# Recognition of YolD by a helical minibinder

The binder covers a surface of YolD, a Bacillus protein, that is built mainly from β-strands. Leucine and isoleucine side chains form a hydrophobic patch beside exposed backbone groups, and aromatic and charged residues lie around it. The binder is a helical miniprotein of 93 residues. All structures and outcomes described here are computed predictions, not measurements.

Target sequence: MGLDKSTWDKNKAEKLNQLRFTEKGTERANQVKSIRMICHSMEFNTPVNIVYADKETALLIIGHIHYFNEMDNYIKVVDKFEHTEAILLESIIDIYPRDNPI

Starting binder: SSEIARLAGQIKPKLEIIFKRADPGDKEANSYLKIIINIMSQPAKLTKKKVRSSINATEVVKESLEAKGNTELVKISDEALDLLYKLDKVQPN

The two are predicted to dock like this:
């Protein structure tokens, strides 16, 4: 992201509104869920589990989202190996908080 | 390489034991175990990214086993993690 907090909040609201008015049902609902979790994680610095498609397989990354490119719809996640992974929103299968109680 | 295939061949059976004996109602752990077992089944296609994903997933599975008090499966998950870290060291990319 590279936007300040005020601009971030405005861009977030606009992106969510665009998704609500798109006609593709389940795919758009999944994108809205992902964006909500991305925004929540970045706002509260909450670690997340992300299951995403990478070529022919699914992968799990656990870490903090430190950048969201809204133009190209990808995030950058830093994990415990200090590796930064760029993940397209369209590749996200599931995203949820790391410390979710059972 | 033969070392990569050897390590994956030692990891996979340990994960299969956990998958077979773990709580079938633990959908998150079972989903992650399926992912890791599939990755270890294709050692010629391994990458550091896949190995590190497998470490992350095995740690989540271990945490679930610890929460349930399953000390036998926790030990097996620790053995798998030791091998996965060795695999990460020998996997070039």
């Amino acid at each position: 992201m590279g936007l300040d907090k005020s601009t971030w909040d405005k861009n977030k609201a606009e992106k969510l509104n665009q998704l609500r008015f798109t006609e593709k049902g389940t795919e758009r609902a999944n994108q809205v869920k992902s964006i909500r979790m991305i925004c929540h994680s970045m706002e509260f610095n909450t670690p997340v589990n992300i299951v995403y498609a990478d070529k022919e397989t699914a992968l799990l990354i656990i870490g903090h989202i430190h950048y969201f490119n809204e133009m190209d719809n990808y995030i950058k996640v830093v994990d415990k190996f200090e590796h930064t992974e760029a993940i397209l929103l369209e590749s996200i299968i599931d995203i949820y908080p790391r410390d979710n109680p059972i | 390489s033969s070392e990569i295939a050897r390590l994956a061949g030692q990891i996979k059976p340990k994960l299969e034991i956990i998958f077979k004996r773990a709580d079938p109602g633990d959908k998150e752990a079972n989903s992650y175990l399926k992912i890791i077992i599939n990755i270890m089944s294709q050692p010629a296609k391994l990458t550091k990214k896949k190995v590190r994903s497998s470490i992350n997933a095995t740690e989540v599975v271990k945490e679930s086993l610890e929460a349930k008090g399953n000390t036998e499966l926790v030990k097996i998950s620790d053995e798998a993690l030791d091998l996965l870290y060795k695999l990460d060291k020998v996997q070039p990319n």

Helix 2 of the starting binder sets Tyr32 against target Leu60 and Ile35 against target Ala58, while its Glu28 and Tyr32 hydrogen-bond to target Tyr96. On helix 3, Ser53 and Asn56 hydrogen-bond to the backbone of target Leu60, and Arg52 and Ile55 rest on target Phe81. Lys49, Lys50, Glu59 and Glu63 of the same helix supply salt bridges.

Each variant is made from the best design so far, called the incumbent, and is compared with it. All mutations are in the binder.

## Val60Ser

Val60Ser gives a poorer predicted binder than the starting design. Val60, on helix 3, grazes target Ile62 and Arg98, whereas serine keeps only the slight contact with Ile62. The salt bridge from binder Lys50 to target Glu56 also disappears. A small polar side chain probably shields the hydrophobic patch less well, and valine stays.

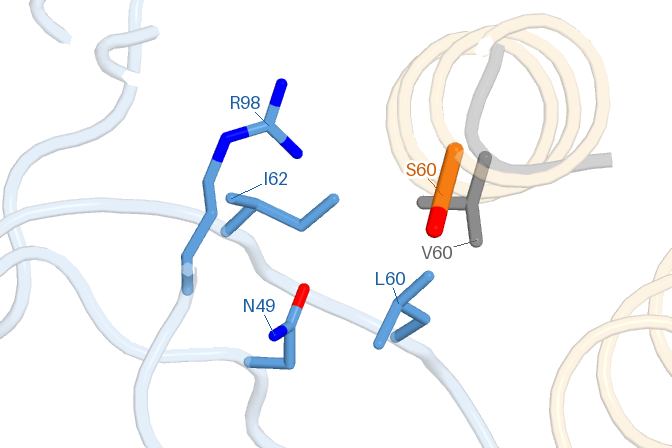
Val60Ser, with the old side chain in gray, the new one in orange, and target Asn49, Leu60, Ile62 and Arg98 in blue. The close-ups each come from a single predicted structure, whose polar contacts are dashed; the text follows the consensus of the predictions, so the two can differ.

## Tyr32Phe

With Tyr32Phe, predicted binding is essentially unchanged. The ring on helix 2 still lies against target Leu60, but removing the hydroxyl removes its hydrogen bond to target Tyr96. Binder Lys50 again loses its salt bridge. Neither polar interaction appears essential, and the starting design remains the incumbent.

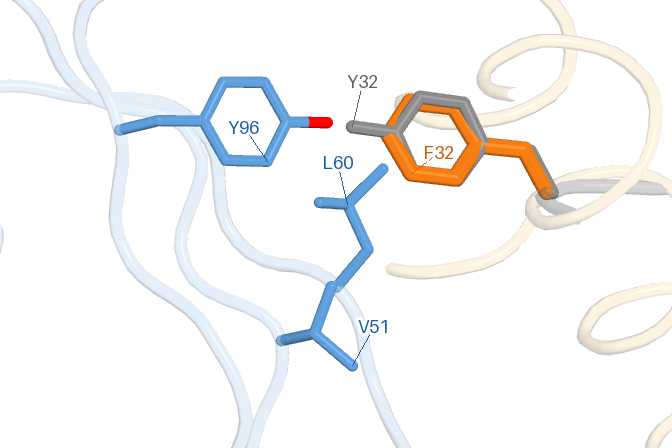
Tyr32Phe beside target Val51, Leu60 and Tyr96, with the old binder laid onto the new pose.

## Ile36Met

Ile36Met brings a large predicted gain and becomes the incumbent. Neither side chain at this helix 2 position makes a steady contact with the target, so direct contacts do not explain the result. Elsewhere, binder Tyr32 gains packing against target Val51, and the bridge from binder Lys50 to target Glu56 is lost. Flexible, unbranched methionine may let helix 2 settle more favorably against the strands.

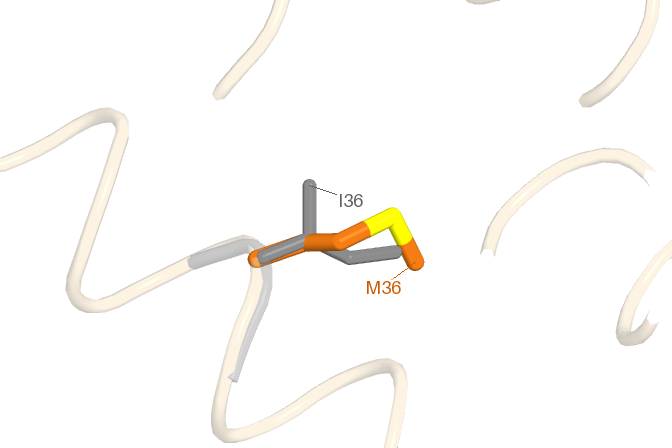
Ile36Met, with the old binder laid onto the new pose and no target residue near enough to draw.

## Ile39Tyr

The Ile39Tyr variant is about level with the new incumbent by the score. Ile39, on helix 2, only brushes target Thr57 and Leu59, while tyrosine hydrogen-bonds to Thr57 and to the backbone of target Ala58. The pose shifts, however, and binder Lys49 no longer packs against target Glu85. The new bonds may merely offset the cost of rearrangement, and Ile39 is retained.

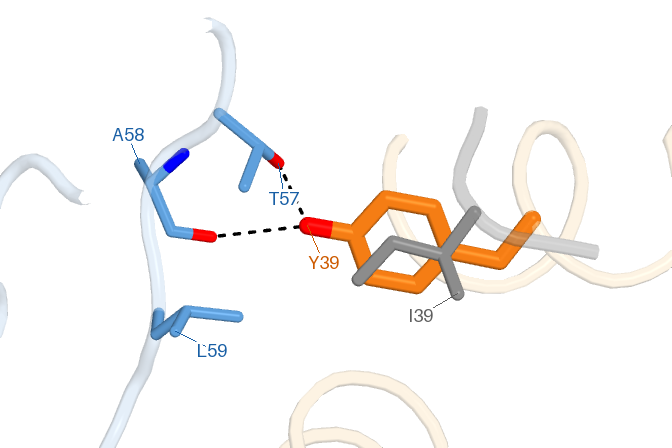
Ile39Tyr with target Thr57, Ala58 and Leu59.

## Asn56Asp

Asn56Asp is expected to reduce affinity and is not kept. Asn56, on helix 3, lies against target Leu60 and Ile62 and hydrogen-bonds to the Leu60 backbone. Aspartate preserves the packing but trades that bond for one to the Ile62 backbone and a salt bridge with target Lys80. Its side chain cannot donate a hydrogen bond, and stripping water from a charge beside hydrophobic residues probably costs more than the bridge returns.

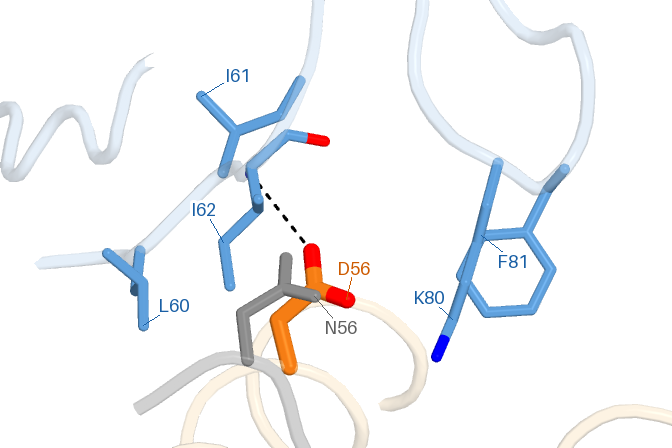
Asn56Asp among target Leu60, Ile61, Ile62, Lys80 and Phe81.

## Phe19Met

Phe19Met makes no appreciable difference to predicted binding. Phe19, on helix 1, rests against target Trp8, whereas methionine finds no lasting partner on the target. This aromatic contact, outside the main strand surface, seems to contribute little. The incumbent keeps Phe19.

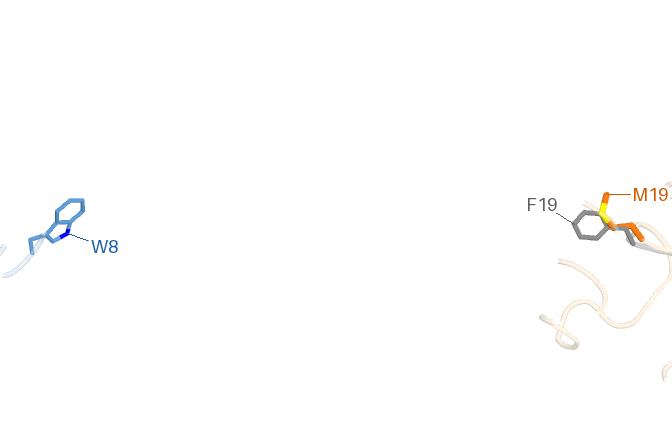
Phe19Met with target Trp8.

## Asn56Lys

Predicted binding is far weaker with Asn56Lys, and the variant is set aside. Asparagine offers a backbone hydrogen bond and packing on target Leu60 and Ile62, but the lysine variant cannot be placed on the target with confidence, so its contacts are unknown. A long, positive side chain plausibly fits badly in a site occupied by a short amide, especially near target Lys80.

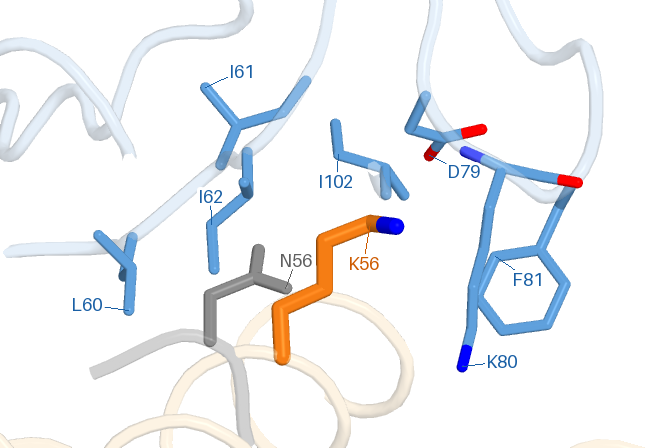
Asn56Lys with target residues including Leu60, Ile62, Asp79, Lys80 and Phe81.

## Glu63Trp

Glu63Trp is inferior to the incumbent by the score. Glu63, on helix 3, forms a salt bridge with Arg98 in a target loop. Tryptophan gives this up to lean on target Asn100, and the pose shifts. A bulky ring on a polar loop is apparently a poor exchange for a complementary charge, so glutamate stays.

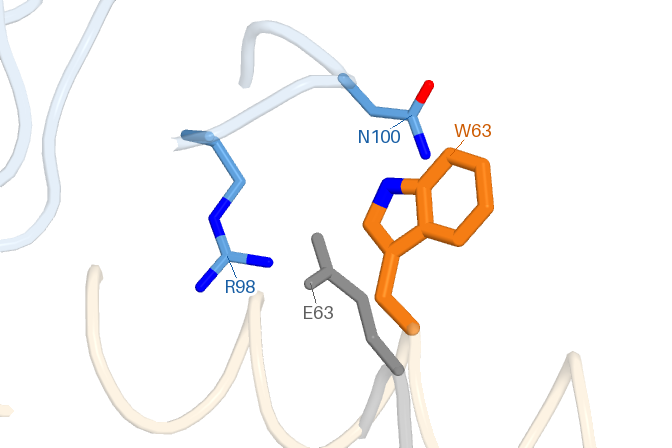
Glu63Trp with target Arg98 and Asn100.

## Tyr32Phe with Met36 in place

Made on the incumbent carrying Met36, Tyr32Phe yields a better predicted binder and is carried forward. Both rings pack against target Val51 and Leu60, and phenylalanine lacks only the hydrogen bond to target Tyr96. The same mutation is neutral in the starting design, where the ring does not pack on Val51. In the more hydrophobic setting, the hydroxyl may cost more to bury than its bond repays. A neutral result thus need not hold once a neighboring residue changes.

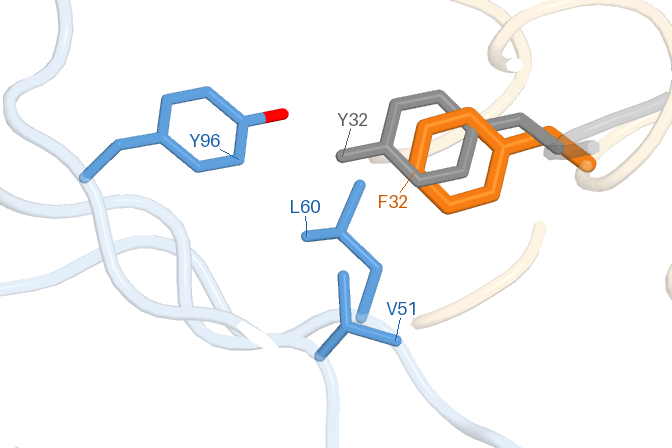
Tyr32Phe with target Val51, Leu60 and Tyr96.

## Ala57Met

Ala57Met is expected to enhance affinity, and it joins Phe32 and Met36 in the incumbent. Alanine, on helix 3, scarcely reaches target Leu60, while methionine lies against both Leu59 and Leu60. The longer nonpolar side chain probably fills spare room over the two leucines, burying more hydrophobic surface with no loss of contacts elsewhere.

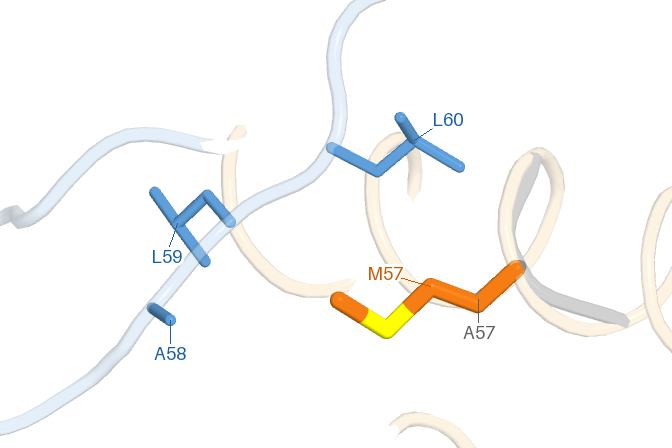
Ala57Met with target Ala58, Leu59 and Leu60.

## Ile35Met

Ile35Met results in a predicted loss. Ile35, on helix 2, covers target Ala58, but methionine holds no stable contact with the target. An alanine offers very little surface, which a compact, branched side chain may cover more reliably than a long, mobile one. Isoleucine is kept.

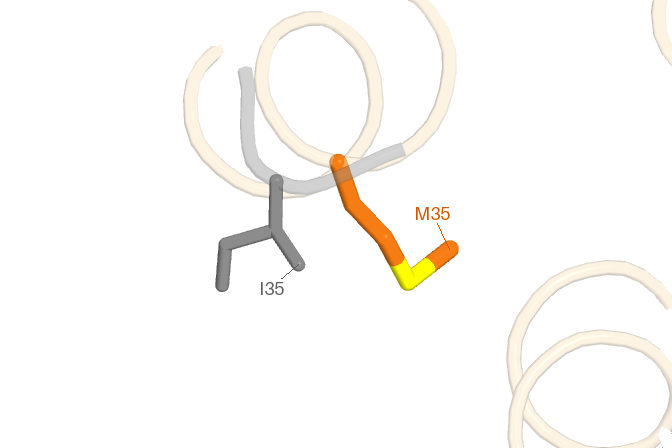
Ile35Met, with the old binder laid onto the new pose and no target residue close enough to show.

## Val60Ile

Val60Ile leaves predicted affinity about where it is. In the incumbent, binder Val60 lightly touches target Asn49, Leu60, Ile62 and Arg98, and isoleucine makes fuller contact with Leu60 and Ile62. Given the loss with serine, the position seems to need nonpolar character more than extra bulk. Valine remains.

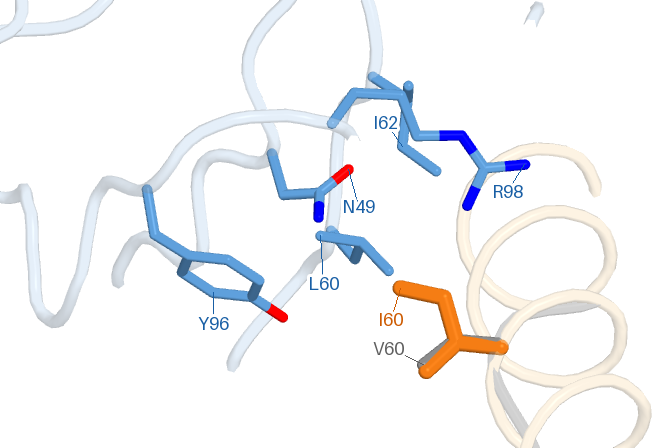
Val60Ile among target Asn49, Leu60, Ile62, Tyr96 and Arg98.

## Ile35Leu

By the score, Ile35Leu is comparable to the incumbent, and it is not adopted. Leucine sits against target Ala58 just as isoleucine does. Set beside the methionine variant, this suggests that holding the contact matters more than where the side chain branches.

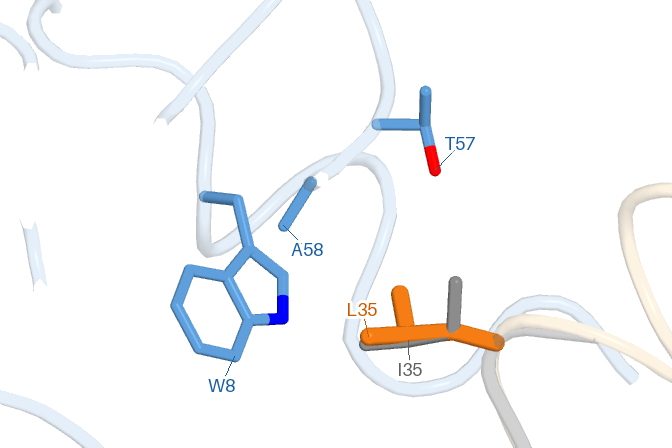
Ile35Leu with target Trp8, Thr57 and Ala58, the old binder laid onto the new pose.

## Ser53Trp

Ser53Trp produces a far poorer predicted binder and is dropped. Ser53, on helix 3, fits against target Leu59 and hydrogen-bonds to the backbone of target Leu60. Tryptophan still meets Leu59 but bonds to target Tyr52 instead. Binder Val60 gains packing on target Leu60, yet binder Lys49 loses its salt bridge to target Asp54 and its packing on target Leu59 and Glu85. The large ring probably disrupts the close fit of helix against strand.

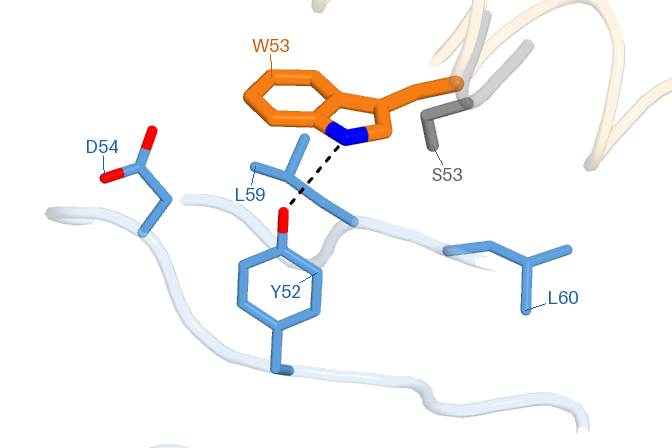
Ser53Trp with target Tyr52, Asp54, Leu59 and Leu60.

## Glu28Gln

Glu28Gln brings neither a clear predicted gain nor a loss. At this helix 2 position, acid and amide both hydrogen-bond to target Tyr96, so the negative charge appears dispensable. The incumbent retains Glu28.

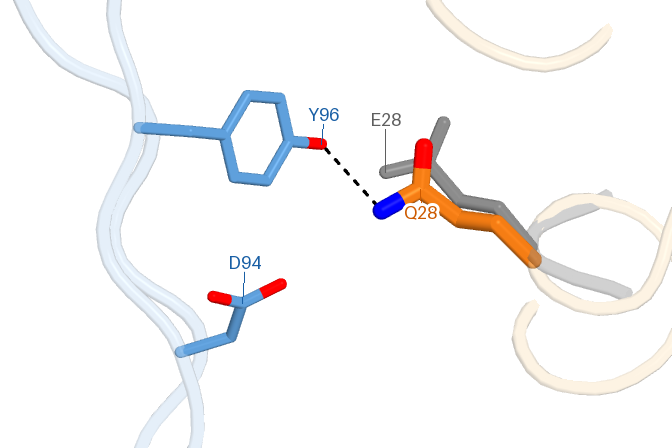
Glu28Gln with target Asp94 and Tyr96.

## Ile39Ala

Predicted binding holds roughly steady with Ile39Ala, which is not carried forward. Alanine gives up the glancing contacts of Ile39 with target Thr57 and Leu59, and binder Ile35 loses its packing on target Ala58. Position 39 appears tolerant of both small and large residues. The result also cautions that losing the Ala58 contact may not by itself explain the outcome of Ile35Met.

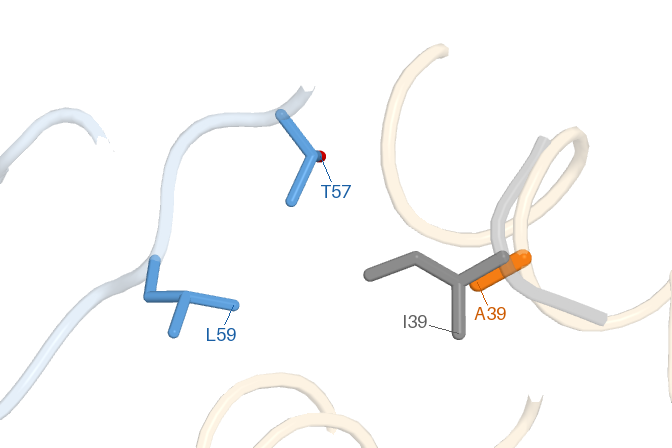
Ile39Ala with target Thr57 and Leu59.

## Tyr32Phe + Ile36Met + Ala57Met

The best design of the series carries Tyr32Phe + Ile36Met + Ala57Met. It is far superior to the starting design by the score, and its interface is predicted with confidence. Besides the added packing at positions 32 and 57, binder Glu63 hydrogen-bonds to target Asn100, and Tyr85 on helix 4 hydrogen-bonds to target Lys80.

Final binder: SSEIARLAGQIKPKLEIIFKRADPGDKEANSFLKIMINIMSQPAKLTKKKVRSSINMTEVVKESLEAKGNTELVKISDEALDLLYKLDKVQPN

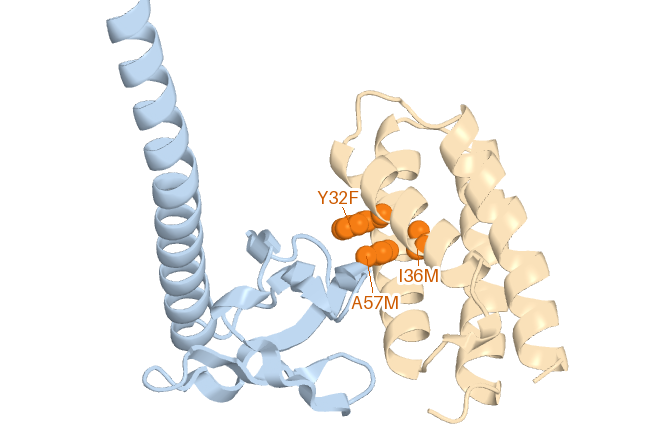
The final complex, with the target in pale blue, the binder in pale orange and the side chains that differ from the start as orange spheres.

## What YolD wants from a binder

The predictions favor nonpolar cover for target Val51, Leu59, Leu60 and Ile62. On the binder, this means phenylalanine at 32, methionine at 57 and valine or isoleucine at 60, with isoleucine or leucine at 35 over target Ala58. They also favor methionine at 36, which gives the largest single predicted gain without steadily touching the target, and in whose presence Phe32 is preferred to tyrosine.

Next to the backbone of target Leu60, they favor small, neutral hydrogen-bonding side chains, namely binder Ser53 and Asn56. Around this center, the best design pairs its Lys49 with target Asp54 and Glu85, Glu59 with target Lys80, and Glu63 with target Arg98, while its Arg52 and Ile55 cover target Phe81. Of these outer positions, only 63 is tested by mutation.

The predictions disfavor a bulky ring at binder position 53, either charge at 56, serine at 60, methionine at 35 and tryptophan at 63. Positions 19, 28 and 39 tolerate the replacements tried. Above all, the predictions favor keeping both hydrogen bonds to the backbone of target Leu60 and building hydrophobic packing around them.